Engineer: The target is a DUF1659 domain-containing protein from Peptoniphilus: MAVQVKETKLMLKSVFADNSSGVMKRRTVTIKGINSKASKDNLYDLSNGLSPLIVGEFASSSLITEEVLSKNA

The starting design is an 88-residue minibinder: DHIDSLPGLVTGIEEYFAMLARRFERARRAGDRRAFRRYRRKLRRSVRGQFRFIALLHPTIGPGTREAMRAIRRLRRSVEAVERYLQQ

The two are predicted to dock like this:
């Protein structure tokens, strides 16, 4: 009756920093459903590829892991 | 400003395309040669950028994300429509 990982979900979080107004504003884009075999280089390139679409300077690219837990009989 | 879904991101990209297309069409109809060339260049650059983005996005998304794949197909269709429009 042990807790198990039911599902592992990966997300790519891309952060852009806009300081043009004199106050730092952060804009975040999160892409869900990331392939477990996606390379870190590809993930970074994907985050950076958002630069023309998002106001601000590309600040960070983060891979986030979510584990869905369950307890089955 | 938080975008936390791929469909939401695609909607934003489509809105940007629509804005550029409206400005390009306005310039074309008015005979404004300088604005016409500017917005045509922006549209062409955006089309290339979006095809590159799709190429990066497709292998990054896992096969079990049906909603994400629908969003990618939607984006590709939108980009192709703009590309065809520019060829007129």

How does it sit?

Analyst: Every structure and binding outcome here is a computed prediction, not a measurement. Binder Asp1 and Ile3 pair with the backbone of a target strand at Thr28 and Thr30. Binder Leu9 and Ile13 in helix 1, with Phe53, Leu56 and Leu57 in helix 2, cover a hydrophobic patch around target Leu46, Leu50 and Leu53. Binder Thr60 and Gly62 hydrogen-bond to a target loop at Asn35 and Gly33.

Engineer: Each swap goes into the best binder so far, the template. Which way does affinity shift with arginine in place of His2, which grazes target Thr28, and alanine in place of Phe53, which rests on target Leu46 and Leu50?

Analyst: Sharply downward, in the prediction, with no reliable pose. Losing the ring plausibly leaves a cavity, though neither swap is isolated.

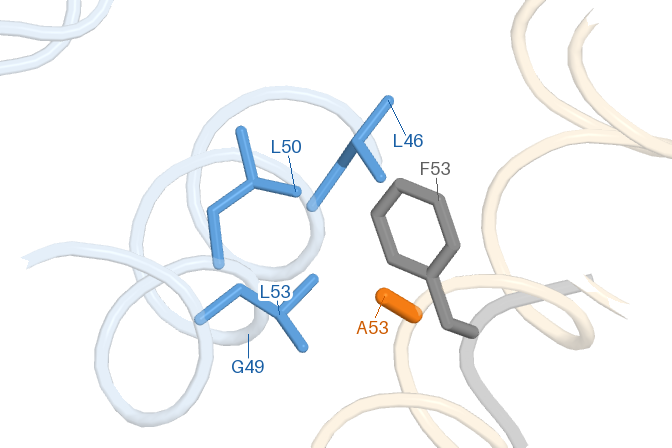
Alanine in place of Phe53 near target Leu46, Gly49, Leu50 and Leu53, with the old side chain gray, the new orange and target residues blue. The close-ups each come from a single predicted structure, whose polar contacts are dashed; the discussion ignores those that don't recur across predictions.

Engineer: Leu9 meets target Leu50, and Ile61 skims the target from Ile31 to Asn35. Is affinity lost with glutamate in place of Leu9 and tyrosine in place of Ile61?

Analyst: Yes, a large loss is predicted, and the placement becomes uncertain. Burying a charge or crowding the loop could be responsible.

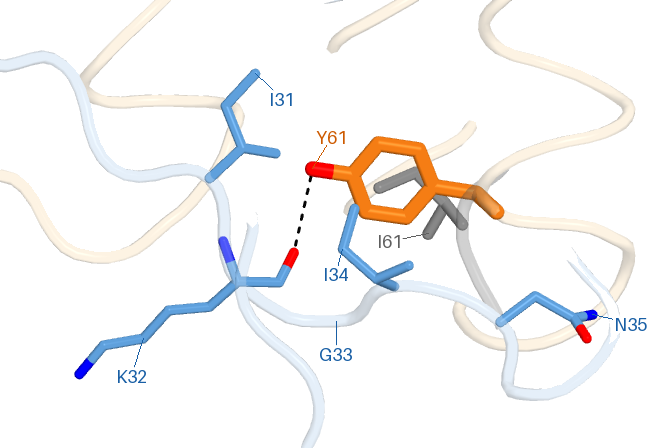
Tyrosine in place of Ile61, beside target Ile31 through Asn35.

Engineer: Gain, loss or no change from phenylalanine in place of Leu56, which lies against target Asp45 and Leu46, plus glutamate in place of Ile61?

Analyst: A large predicted loss, without a dependable pose. The ring may be too bulky, or the carboxylate poorly solvated.

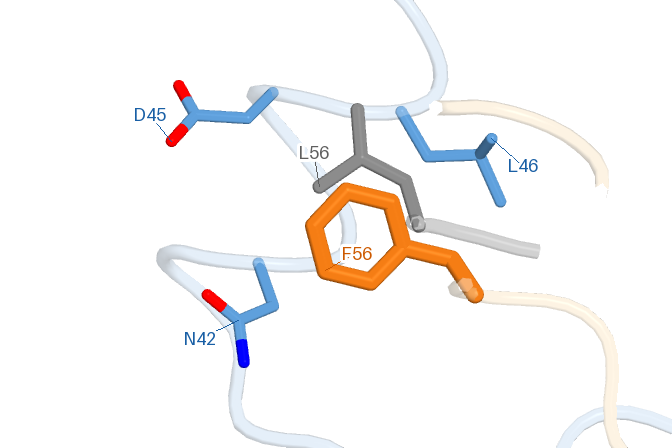
Phenylalanine in place of Leu56, near target Asn42, Asp45 and Leu46.

Engineer: Leu57 contacts target Ile31 and Leu46. How does isoleucine in its place fare?

Analyst: Far better in the prediction, and it becomes the template. Isoleucine keeps both partners, while binder Tyr16 gains target Ile54. Branching nearer the backbone may subtly reseat the helices.

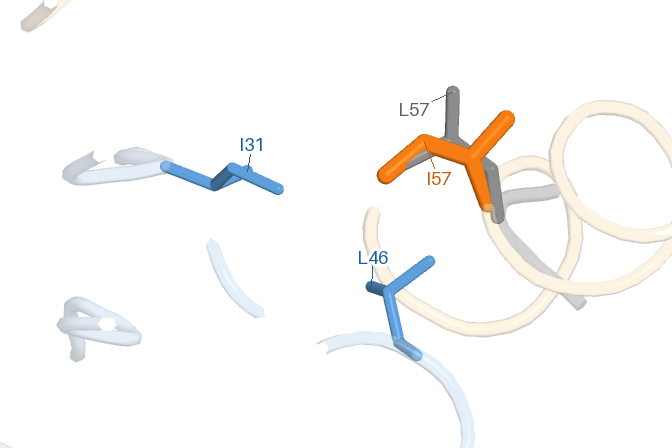
Isoleucine in place of Leu57, with target Ile31 and Leu46.

Engineer: Does valine in place of Phe53, now covering target Leu46, Leu50 and Leu53, strengthen or weaken the complex?

Analyst: It greatly weakens the modelled complex. Valine misses target Leu50, and binder Ile57 loses both partners. The patch apparently needs the ring's reach.

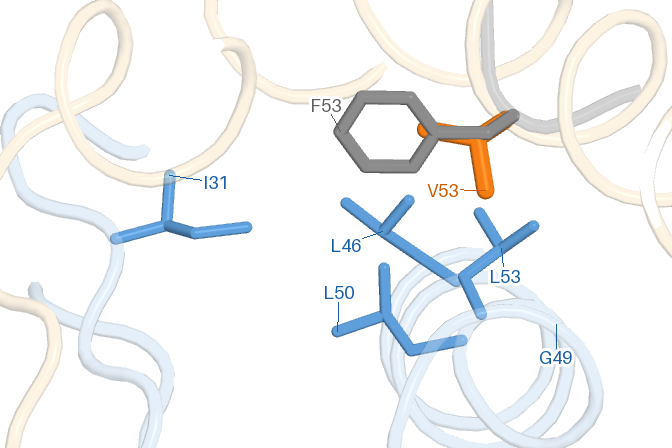
Valine in place of Phe53, with target Ile31, Leu46, Gly49, Leu50 and Leu53.

Engineer: In helix 2, binder Gly49 brushes target Pro52 and Leu53, and Gln50 leans on the latter. What happens to the grip with tyrosine in place of Gly49 and leucine in place of Gln50?

Analyst: It is expected to weaken greatly. Tyrosine reaches target Pro52, but leucine only grazes target Leu53, and binder Leu9 and Tyr16 lose packing. Added bulk may lever helix 1 away.

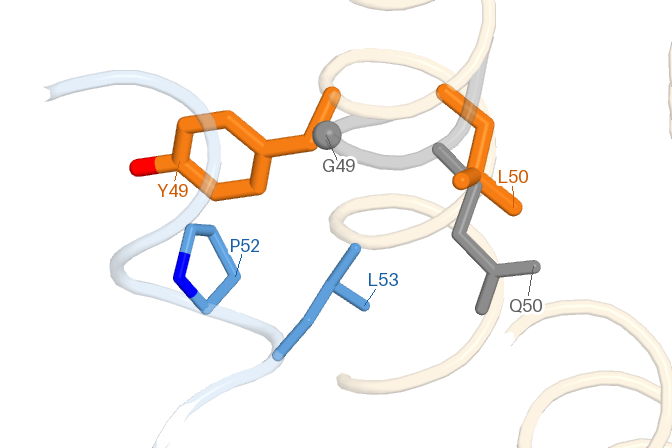
Tyrosine and leucine in place of Gly49 and Gln50, near target Pro52 and Leu53.

Engineer: Which way does affinity move with arginine in place of Ile61, at the edge of the target loop?

Analyst: Steeply downward, by prediction, leaving no trustworthy pose. Despite its light contacts, this position may need a compact hydrophobic residue to shape the binder's loop.

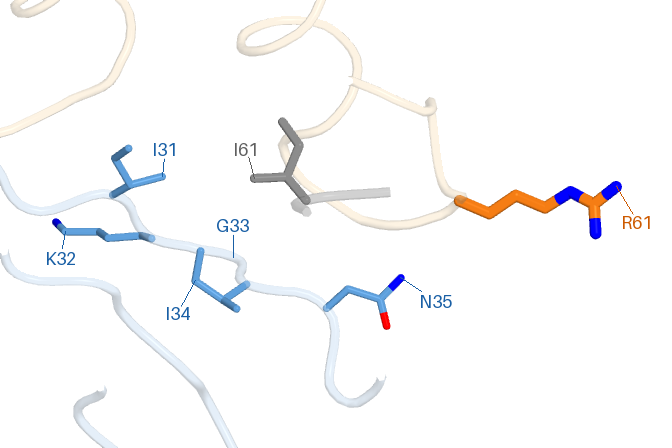
Arginine in place of Ile61, laid onto the earlier design's pose beside target Ile31 through Asn35.

Engineer: Asp4 skims target Thr30 and Lys32, while Ile57 meets target Ile31 and Leu46. Is affinity lost with tyrosine in place of Asp4 and glutamate in place of Ile57?

Analyst: Yes, predicted affinity falls heavily, and no convincing arrangement emerges. Charge in the hydrophobic patch is a likely cause, though tyrosine could contribute.

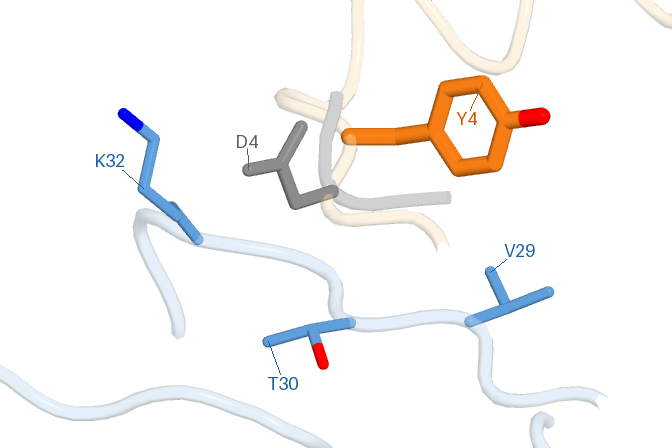
Tyrosine in place of Asp4, near target Val29, Thr30 and Lys32.

Engineer: Ile3 sits on target Val29, and Leu9 now on target Val29, Ile31 and Leu50. Gain, loss or no change from leucine in place of Ile3 and proline in place of Leu9?

Analyst: A large computed loss, with the pose unresolved. Proline may disrupt helix 1, but the leucine's share is unknown.

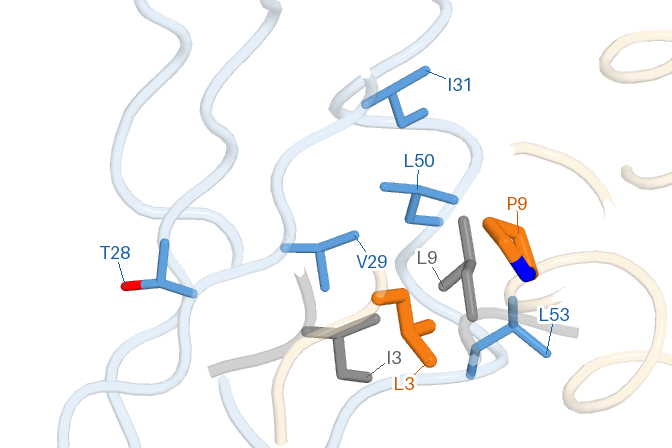
Leucine and proline in place of Ile3 and Leu9, with target Thr28, Val29, Ile31, Leu50 and Leu53.

Engineer: Gln50 rests on target Leu53, and Ala68 in helix 3 has no lasting target contact. How do glycine in place of Gln50 and asparagine in place of Ala68 fare?

Analyst: Far better, as modelled, and both join the template. Glycine hardly meets target Leu53, but binder Phe17 now does. Binder Asn68 and Ser46 hydrogen-bond to the target backbone at Lys32 and Pro52, respectively. Closer seating, the asparagine's bond or both could explain it.

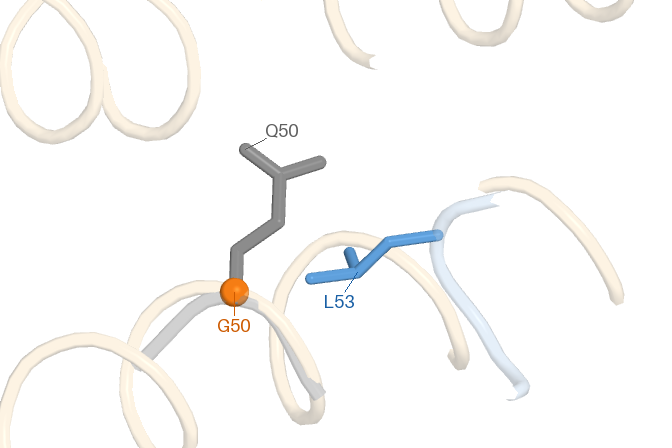
Glycine in place of Gln50, beside target Leu53.

Engineer: Does aspartate in place of Gly62, backbone-bonded to target Gly33, strengthen or weaken the complex?

Analyst: Neither, by prediction, so the template stays. That bond survives, presumably because it needs no side chain. Binder Ser5 gains a backbone bond to target Thr30, while binder Ser46 loses its bond and Ile57 loses target Ile31.

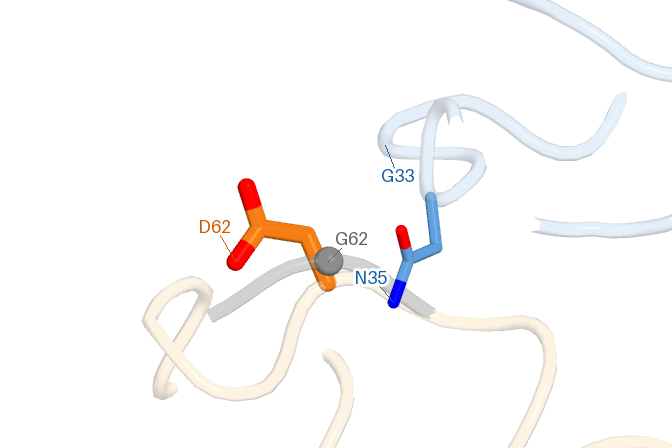
Aspartate in place of Gly62, near target Gly33 and Asn35.

Engineer: Does the grip change with lysine in place of Phe24 in helix 1 and threonine in place of Ser78 in helix 3, both off the interface?

Analyst: The predicted grip is essentially unchanged, and neither is kept. The new residues also make no steady target contact.

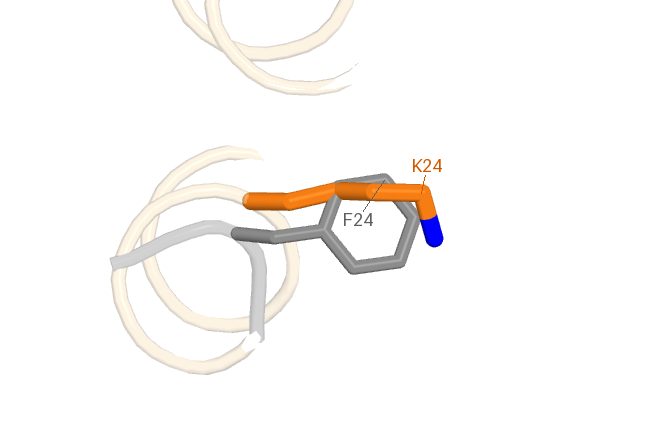
Lysine in place of Phe24, with no target residue close enough to draw.

Engineer: Asp1 starts out salt-bridged to target Arg27, and Thr60 nestles against target Ile34 and Leu46. Where does affinity go with tryptophan in place of Asp1 and phenylalanine in place of Thr60?

Analyst: Far downward, as computed. Both rings find additional packing, but tryptophan cannot form a salt bridge, binder Ile3 slips off target Val29, and binder Ser46 and Gly62 lose their hydrogen bonds. The rings may displace the binder.

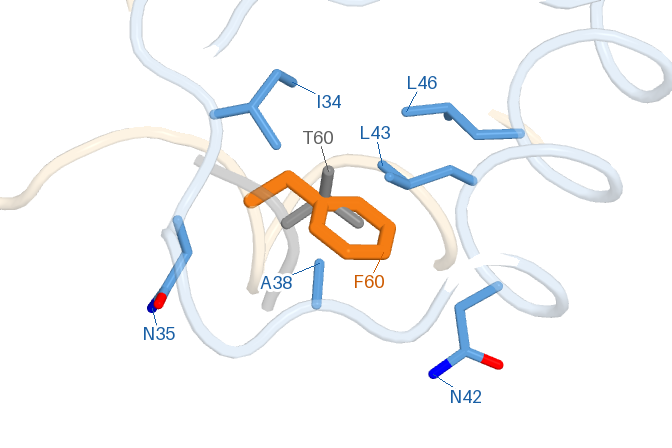
Phenylalanine in place of Thr60, with target Ile34, Asn35, Ala38, Asn42, Leu43 and Leu46.

Engineer: Is affinity lost with lysine in place of Gly49, lightly touching target Pro52, and histidine in place of Pro59, lightly touching target Asn35?

Analyst: Yes, a loss is predicted. Histidine stays peripheral, while lysine settles on target Pro52 and binder Arg45 and Ser46 lose hold of it. As with tyrosine, a side chain here may get in the way.

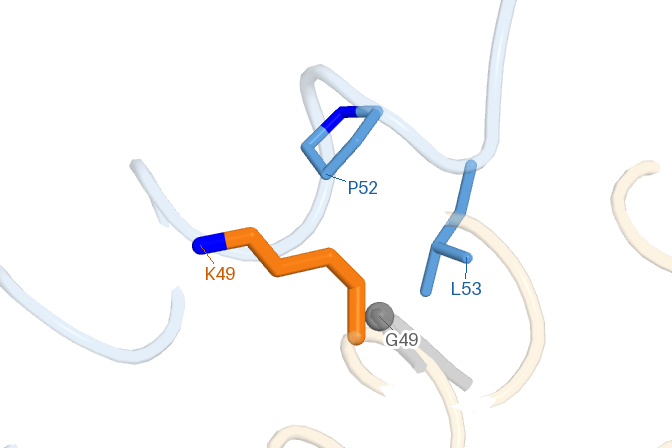
Lysine in place of Gly49, near target Pro52 and Leu53.

Engineer: Gain, loss or no change from threonine in place of Leu56, against target Asp45 and Leu46, plus tyrosine in place of Ile61, beside the target loop?

Analyst: A large predicted loss. Tyrosine reaches target Ile34, but threonine misses target Asp45 and binder Ile57 leaves target Ile31. Either swap could disturb the fit.

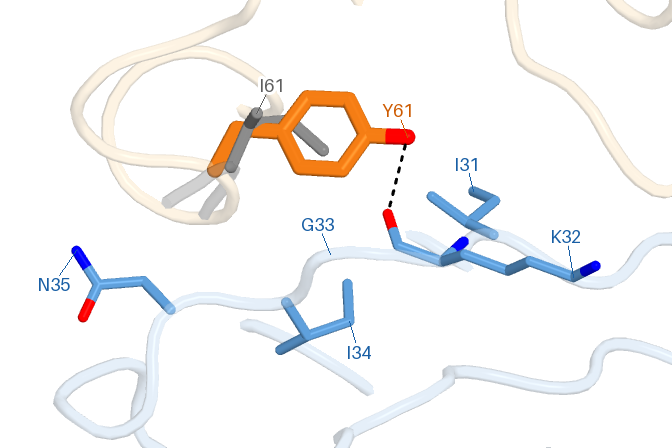
Tyrosine in place of Ile61, alongside target Ile31 through Asn35.

Engineer: How does a variant fare with leucine in place of both Ile57, on target Ile31 and Leu46, and Pro59, near target Asn35?

Analyst: Better, by prediction, and it becomes the template. Leu57 keeps only target Leu46, and Leu59 brushes target Ala38 and Asn42. Binder Thr60 trades target Ile34 for those same residues, and Phe53 adds target Gly49. Since isoleucine was favored earlier, removing proline may let the helix end resettle, but the swaps are not separated.

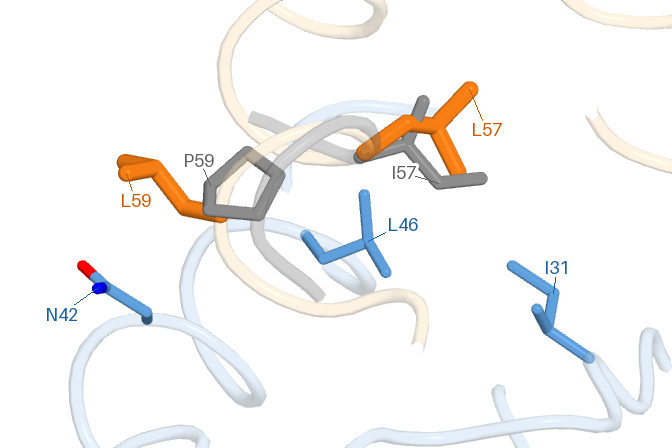
Leucines in place of Ile57 and Pro59, with target Ile31, Asn42 and Leu46.

Engineer: Does aspartate in place of Thr65, a loop residue without steady target contact, strengthen or weaken the complex?

Analyst: Neither, as modelled, so it is not kept. Aspartate grazes target Gly33. Binder Ser5 bonds to target Thr30 and Asn68 regains its lapsed bond to target Lys32, perhaps offset by losing binder Ser46's bond.

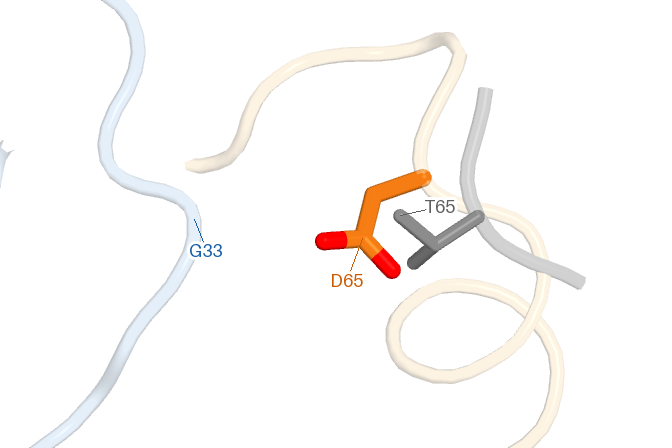
Aspartate in place of Thr65, near target Gly33.

Engineer: Does the grip tighten or loosen with phenylalanine in place of Arg38, off the interface in helix 2, and aspartate in place of Gly62, bonded to target Gly33?

Analyst: It is predicted to stay about equal, and the template stands. Phenylalanine finds no target partner, and aspartate keeps the backbone bond. Hydrogen bonds gained by binder Ser5 and Asn68 may balance Asp4's lost bond to target Lys32.

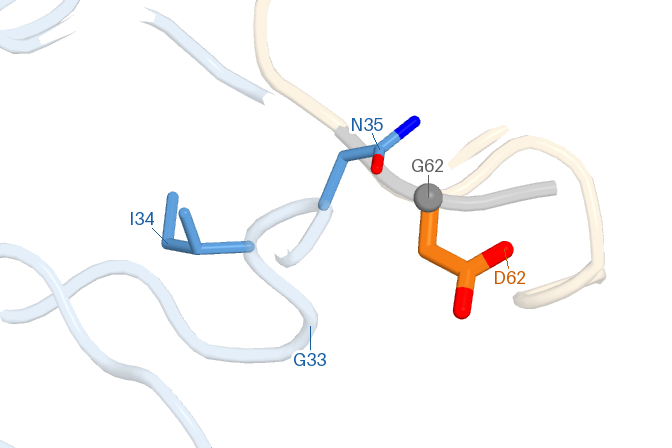
Aspartate in place of Gly62, with target Gly33, Ile34 and Asn35.

Engineer: Which design ranks best overall?

Analyst: The one carrying Gly50, Leu59 and Asn68, with Leu57 restored. Its modelled interface is confident and ranks far above the start: DHIDSLPGLVTGIEEYFAMLARRFERARRAGDRRAFRRYRRKLRRSVRGGFRFIALLHLTIGPGTRENMRAIRRLRRSVEAVERYLQQ

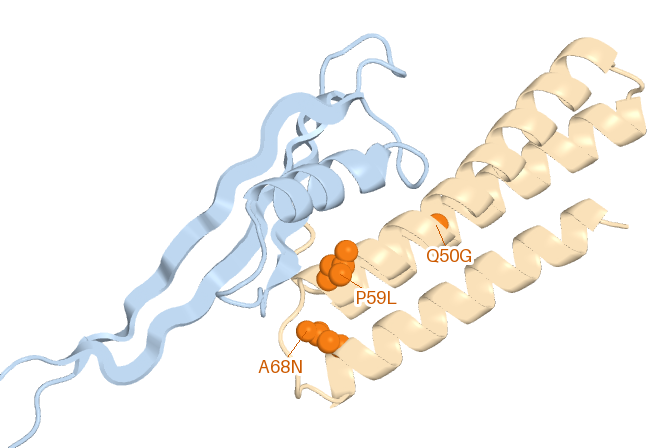
The final complex, with the target pale blue, the binder pale orange and side chains that differ from the start as orange spheres.

Engineer: What does this target want from a binder?

Analyst: The predictions favor hydrophobic cover for target Leu46, Leu50 and Leu53: a large ring at binder position 53, aliphatic residues at 9, 13, 56 and 57, and Tyr16 and Phe17 alongside. Backbone hydrogen bonds from binder positions 1, 3, 60 and 62 secure the target's strand and loop.

They also favor isoleucine at binder position 61 and, on evidence from paired swaps, glycine at 49 and 50, leucine at 59, a small residue at 60 and asparagine at 68. They argue against shrinking Phe53, putting charge at 9, 57 or 61, placing proline at 9, or adding bulk that wins a local contact at its neighbors' expense.